Side-chain edits in a nanobody against a SnoaL-like protein

The target is a SnoaL-like protein from Pseudonocardiaceae, possibly a single domain of it: MVLDATTRTELLDLYGRYAQAIDANDGDRWIECWLPEATFVPGVGAATAGRPIVGHAQLRSFAERRPDDYPRARILTTNHTFEQASDHIAGRCYGLVVDVGGDRPELAAHVVYHDEIVRYEGRWCFRARRPEADVEHRRRS

The starting binder is a nanobody of 114 residues: DVQLQESGGGLVQAGGSLRLSCAASGSISDFLVVGWWRQAPGKEREFVARIVGGFFIVLADSVKGRFTISIDSAENTLALQMNRLKPEDTAVYYCFAYFFDDYWGQGTQVTVSS

In silico complex, binder last:
Amino acid sequence: MVLDATTRTELLDLYGRYAQAIDANDGDRWIECWLPEATFVPGVGAATAGRPIVGHAQLRSFAERRPDDYPRARILTTNHTFEQASDHIAGRCYGLVVDVGGDRPELAAHVVYHDEIVRYEGRWCFRARRPEADVEHRRRS
Amino acid sequence: DVQLQESGGGLVQAGGSLRLSCAASGSISDFLVVGWWRQAPGKEREFVARIVGGFFIVLADSVKGRFTISIDSAENTLALQMNRLKPEDTAVYYCFAYFFDDYWGQGTQVTVSS
Repeated sequence: MVLDATTRTELLDLYGRYAQAIDANDGDRWIECWLPEATFVPGVGAATAGRPIVGHAQLRSFAERRPDDYPRARILTTNHTFEQASDHIAGRCYGLVVDVGGDRPELAAHVVYHDEIVRYEGRWCFRARRPEADVEHRRRS
Repeated sequence: DVQLQESGGGLVQAGGSLRLSCAASGSISDFLVVGWWRQAPGKEREFVARIVGGFFIVLADSVKGRFTISIDSAENTLALQMNRLKPEDTAVYYCFAYFFDDYWGQGTQVTVSS
């Protein structure tokens, strides 16, 4: 099912507010992007499907640690697609984490996010975000 | 309860190499932060290296270019490869993990003789 242009534009704005808020260490604005009971799996790379962060309390703690844990990181998302599922919008996008702490910006990670997005109190919010397991990149070992 | 167990410490001559490993009772991938800290006698515990979110690596300036941190998913271990060791690297090395609580290993002694 194809989403209309207005909905797609609003969803892209959610992703932009998300990225700018977390990178600016604006926990209040970042939390507004999440449903109160939302789940977030922040892990990427070799280990894959880490334990989910659950709810606004843990999400806020994650955001508060971000400047210490990810010093000078920037998250960019692109290649967004959206599909209407039975009770949510399914989002898929490429995430790039850029380390801007050195002499040059350097790519720290690439991730594929799978998102569940719902309407909540008149706005779009993430219900869930998880990285794709990178199984195909590991089978050459 | 999470338990972390270090191995691979020992005595090595300056310029040599050691590889430390840390096994966790649960999945290493379940932690937001995993890493290594160290404490030399009479000094405060200091940061050495960490992996955040399974991908974002931070190294202390004093070990950049010499130490490498990695996760071995198949063996469920966190590793620290230490090359070109100096006497100043002599310390007890502690495995660390974080998921809304801090978890520390018991430590493993690394002694670099010159």

The site on the target combines loops around Val44, Arg51 and Tyr70, helical residues from Gln58 to Asp69, and strand residues including Val97, Asp99 and Ala108. All structures and binding effects here are computed and would need confirming by experiment.

Numbering runs sequentially along each chain, without an antibody scheme. Each mutant is built on the working design, the best so far, and compared with it. Edited residues always belong to the binder.

The first mutant is Ser29Phe/Phe100Ile. Ser29, in CDR1, grazes the target's Ala47, Gly50 and Arg51, while Phe100, in CDR3, packs against its Ile53, Gln58 and Ser61. The predicted effect on binding is unfavorable. No reliable pose emerges, so crowding at 29 and the missing ring at 100 are only possible causes.

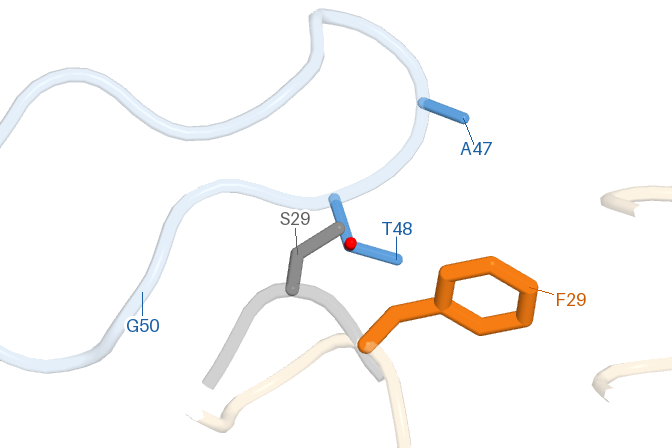
Ser29Phe near target Ala47, Thr48 and Gly50, with the old side chain gray, the new one orange and the target blue. Each close-up shows one of several predicted models, with close polar atoms joined by dashes; the description keeps to bonds found in a majority of the models.

In Val33Leu/Arg50Tyr, Val33 lightly brushes the target's Arg65 and Asp69, and Arg50, in CDR2, hydrogen-bonds to the backbone of target Asp68. The computed outcome, relative to the working design, is a large loss. The binder's placement becomes uncertain. Tyrosine may be unable to replace arginine's long, positive side chain beside this acidic stretch, though Leu33 could also be responsible.

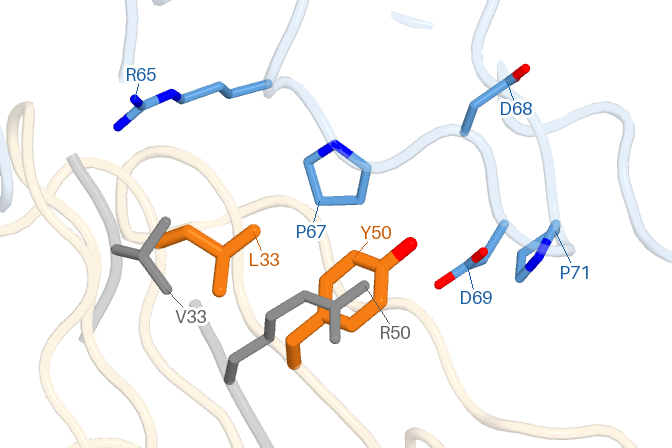
Arg50Tyr and Val33Leu near target Arg65, Asp68 and Asp69.

Ser29Thr/Tyr98Gln changes the lightly engaged serine together with a CDR3 tyrosine that lies against target Arg65. In simulations, this mutant is predicted to bind far less favorably than the working design. Its contacts cannot be read with confidence. Glutamine gives up a flat ring suited to arginine, but threonine's extra methyl may matter too.

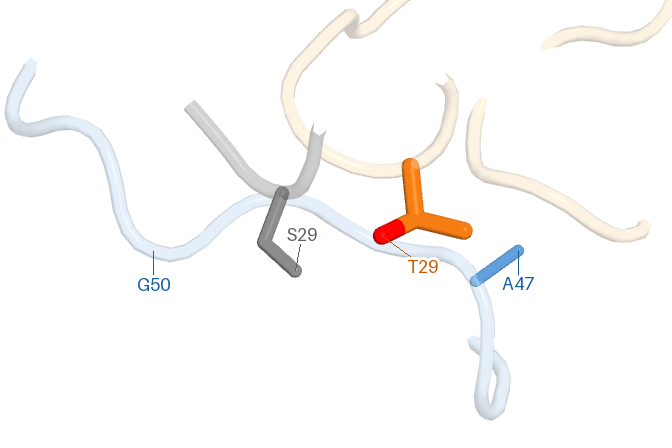
Ser29Thr beside target Ala47 and Gly50.

Val52Ala/Tyr98Phe trims Val52, which rests on the target's Asp69 and Tyr70, and removes the hydroxyl from the ring against its Arg65. The mutant is predicted to gain a great deal of affinity and becomes the working design. Both new residues keep the old partners. In addition, binder Val33 now packs on target Asp69, and the backbone of binder Gly53 hydrogen-bonds to target Tyr70. The smaller alanine may let CDR2 settle closer, although the two edits are not tested separately.

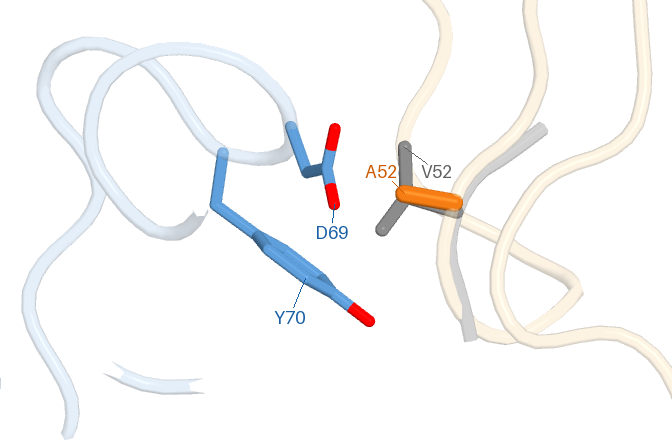
Val52Ala against target Asp69 and Tyr70.

Phe55Tyr/Val58Phe alters Phe55, nestled among the target's Val44, Tyr70, Val97, Ala108 and Ala109, and Val58, which touches its Pro71. Following these edits, the modelled complex is much less stable. Tyr55 hydrogen-bonds to the backbone of target Ala108 and packs on that residue alone, while Phe58 touches target Asp69 as well as Pro71. Binder Ala52 loses target Tyr70, and binder Phe56 loses Pro71. A hydroxyl in a largely nonpolar pocket, or the bulk at 58, probably displaces the loop.

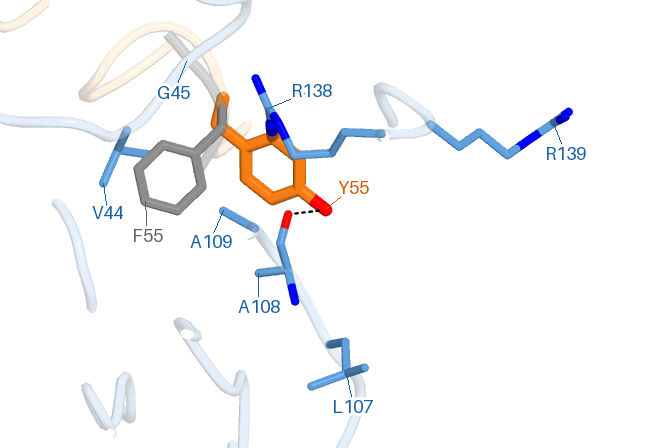
Phe55Tyr with target Val44, Ala108 and Ala109 among its neighbors.

The binder is next altered by Phe98Ser/Phe99Trp, replacing the rings that lie against the target's Arg65 and Arg51, respectively. Its predicted grip stays about as it was, and the working design is retained. Ser98 hydrogen-bonds to target Arg65, while Trp99 spreads over the target's Arg51, Pro52 and Ile53 and makes a backbone hydrogen bond to Arg65. Binder Leu32 trades target Pro42 and Ile53 for Phe62 and Arg65. Gains and losses may cancel, so a ring at 98 appears dispensable in this combination.

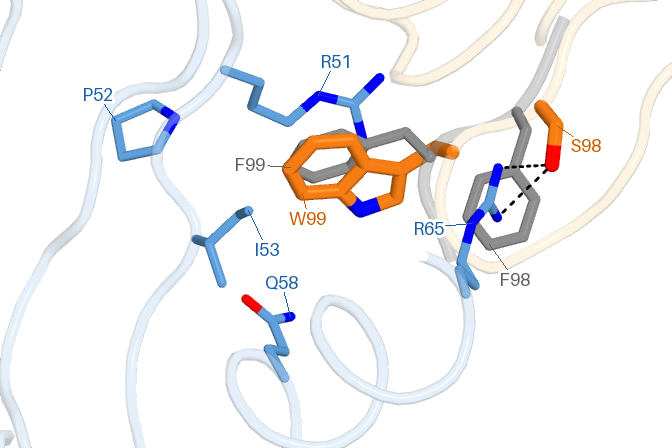
Phe99Trp and Phe98Ser near target Arg51, Pro52, Ile53 and Arg65.

Phe56Tyr/Phe98Tyr adds a hydroxyl to each of two rings. Phe56 contacts the target's Tyr70, Pro71, Ala73, Val97, Asp99 and Ala108, and Phe98 contacts its Arg65. For predicted binding, the pair is favorable, and this becomes the working design. Tyr56 gives up target Val97 and Ala108 but keeps the other partners and hydrogen-bonds to target Asp99 and the backbone of Arg72. Tyr98, the original residue restored, still lies on Arg65. The gain plausibly comes from position 56, where polar partners are available to a hydroxyl, but that edit is not isolated.

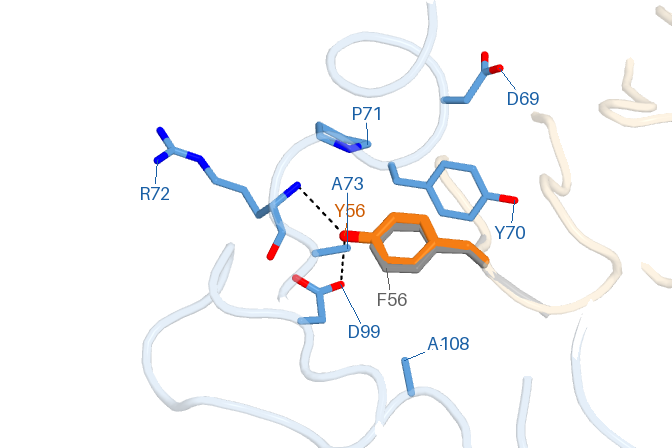
Phe56Tyr among target Tyr70, Pro71, Arg72, Ala73 and Asp99.

Gly53Asn/Tyr98Lys replaces the glycine whose backbone bonds to target Tyr70 and the tyrosine against target Arg65. Set against the working design, the computed result is a heavy loss. The model finds no dependable binding arrangement. Asparagine may not fit where glycine approaches so closely, and lysine would bring a positive charge up to an arginine.

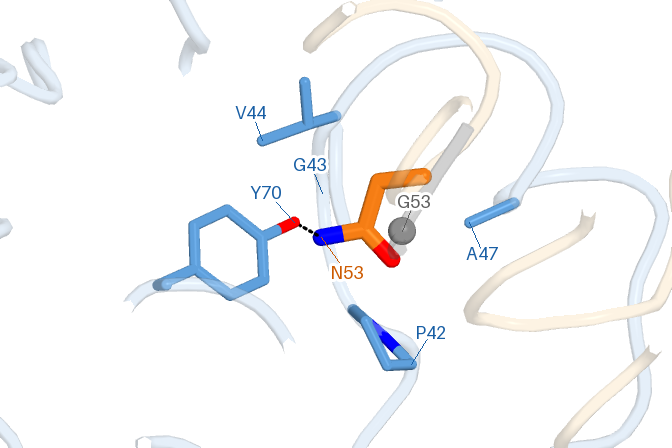
Gly53Asn near target Gly43, Val44 and Tyr70.

Phe55Ser/Phe100Trp changes the ring in the target's pocket around Val44 and Val97, and the ring on its Ile53, Gln58 and Ser61. The mutant is predicted to bind less favorably than the working design. Ser55 reaches only target Val44, whereas Trp100 keeps the same partners. Binder Gly53 gains a backbone bond with target Val44, and binder Tyr56 touches Ala108, but these apparently fail to make up for the vacated pocket.

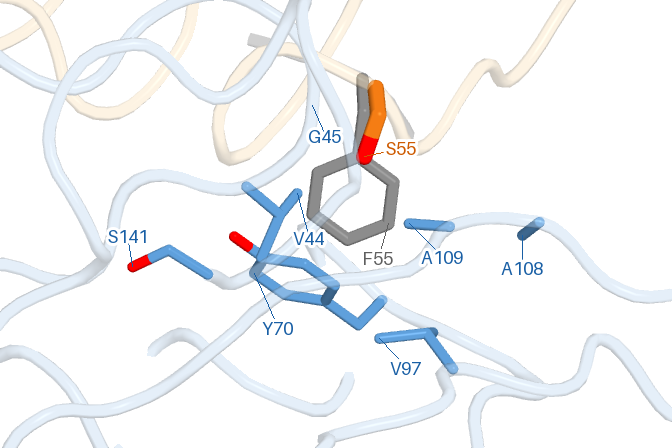
Phe55Ser with target Val44, Tyr70, Val97, Ala108 and Ala109.

In Tyr56His/Phe99Leu, the outgoing tyrosine bonds to the target's Arg72 backbone and Asp99, and the outgoing phenylalanine covers its Arg51. The mutant is expected to lose much of its affinity. With no trustworthy pose, the reason is conjecture: histidine may be too short for both hydrogen bonds, and leucine offers arginine no aromatic face.

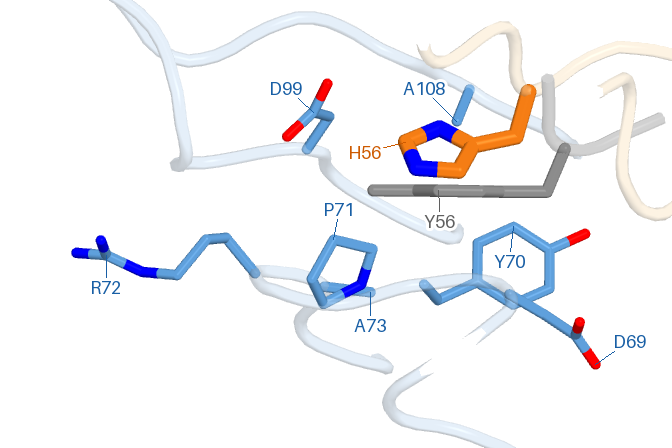
Tyr56His near target Tyr70, Pro71, Arg72 and Asp99.

Ser29Arg/Arg50Ser changes a serine at the edge of the target's Ala47 to Arg51 loop and the arginine bonded to its Asp68 backbone. With these edits, the complex is predicted to be far less stable. Its geometry is unresolved. Ser50 probably cannot reach the target, while Arg29 may crowd the loop or repel target Arg51.

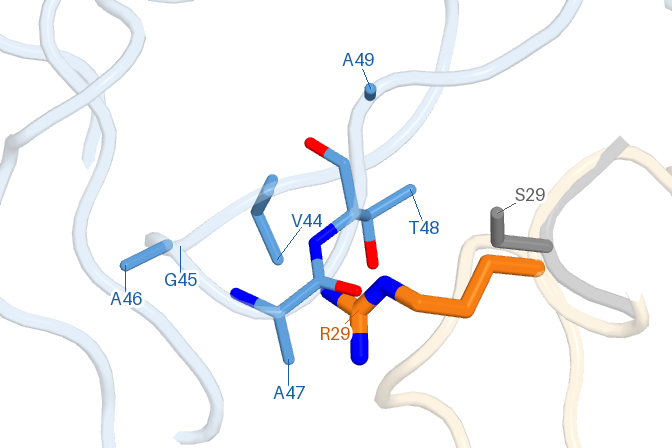
Ser29Arg, overlaid on the working design's pose, beside target residues Val44 to Ala49.

Tyr98Asp/Phe99Glu puts acids in place of the rings on the target's Arg65 and Arg51. The binder's modelled grip is thereby greatly loosened. Yet Asp98 forms a salt bridge with target Arg65, and both Glu99 and binder Asp30 form one with target Arg51. Meanwhile, binder Leu32 leaves target Pro42 and Ile53 for Arg65, and binder Phe100 also loses Ile53. Charged groups must shed water to pair, so these bridges probably repay too little for the lost packing.

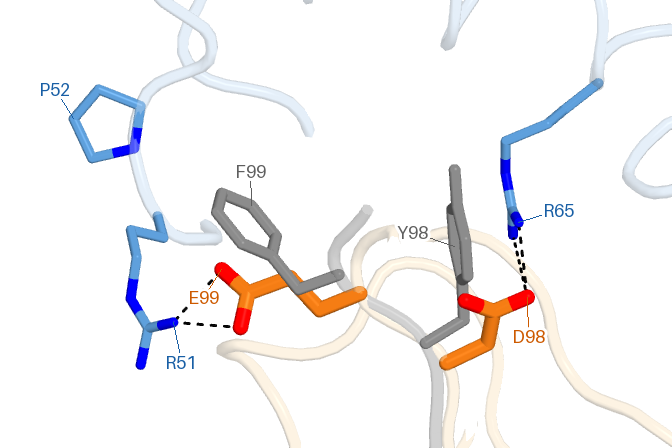
Phe99Glu and Tyr98Asp with target Arg51, Pro52 and Arg65.

Tyr56Met/Tyr98Thr replaces two tyrosines, one packed and hydrogen-bonded between the target's Tyr70 and Asp99, the other against its Arg65. The predicted effect is strongly unfavorable, and no convincing pose results. Methionine lacks both ring and hydroxyl. Since serine at 98 was tolerated alongside Trp99, position 56 is the likelier cause, though threonine has no such tryptophan beside it.

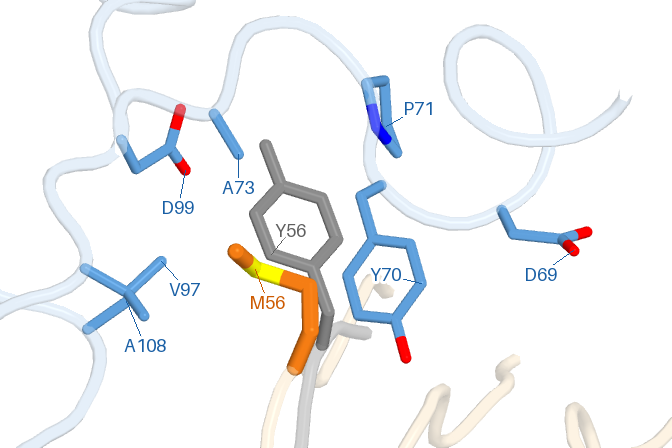
Tyr56Met near target Tyr70, Pro71, Ala73 and Asp99.

Asp30Glu/Ala52Ile enlarges Asp30, which leans on target Arg51, and Ala52, which sits on target Asp69 and Tyr70. Compared with the working design, the computed outcome is a large loss. The binder has no well-defined position. Isoleucine may hold CDR2 away from the target, consistent with the earlier gain when valine became alanine, but the longer acid could contribute.

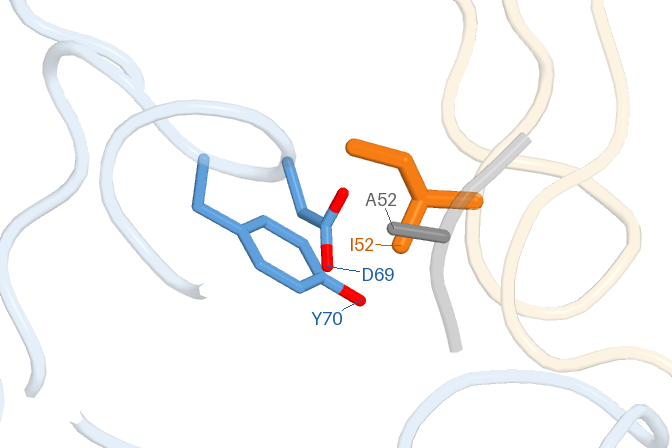
Ala52Ile against target Asp69 and Tyr70.

Asp30Gln/Arg50Trp removes the negative charge beside target Arg51 and the positive side chain bonded to the backbone of target Asp68. In simulations, its predicted binding is much less favorable than that of the working design. The contacts are too uncertain to explain this, although each edit removes a charge that complements the nearby surface.

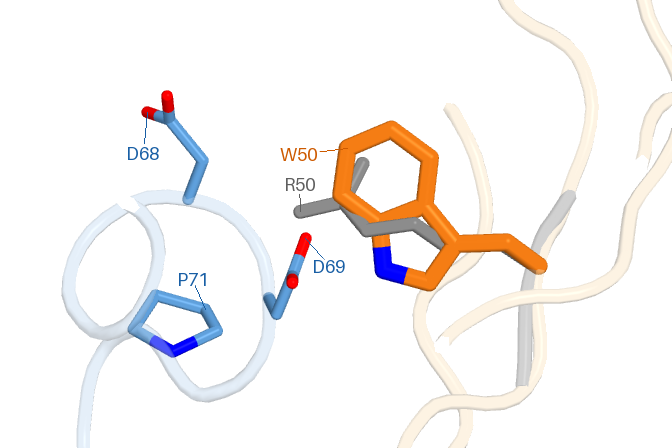
Arg50Trp, overlaid on the working design's pose, near target Asp68, Asp69 and Pro71.

The best design overall is the Phe56Tyr/Phe98Tyr mutant, which differs from the start only by Val52Ala/Phe56Tyr because position 98 has returned to tyrosine. It has a confidently modelled interface and is predicted to bind far better than the starting nanobody: DVQLQESGGGLVQAGGSLRLSCAASGSISDFLVVGWWRQAPGKEREFVARIAGGFYIVLADSVKGRFTISIDSAENTLALQMNRLKPEDTAVYYCFAYFFDDYWGQGTQVTVSS

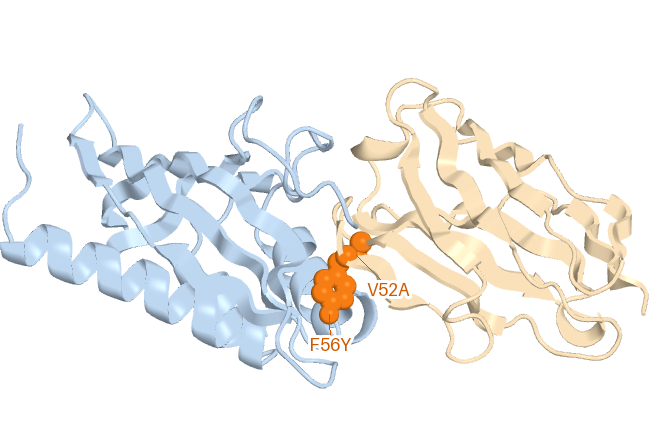
The final complex, with the target pale blue, the binder pale orange and the side chains that differ from the start as orange spheres.

The predictions favor a closely fitted CDR2: small alanine at 52 against target Asp69 and Tyr70, glycine at 53, phenylalanine at 55 in the nonpolar pocket, and tyrosine at 56 reaching the target's Asp99 and Arg72 backbone. They also favor keeping Arg50 toward target Asp68 and Val58 on target Pro71. In CDR3, aromatic residues at 98, 99 and 100 cover the target's Arg65, Arg51 and Ile53, with Ser98/Trp99 a comparable alternative. In CDR1, Asp30 meets target Arg51, and Leu32 supplies nonpolar packing on target Pro42, Ile53 and Phe62.

The predictions disfavor added bulk at 29, 52 or 53, polar groups at 55, losing Arg50 or Tyr56, and trading the rings at 98 and 99 for acids. Because every edit came with a partner, these preferences are inferred from pairs.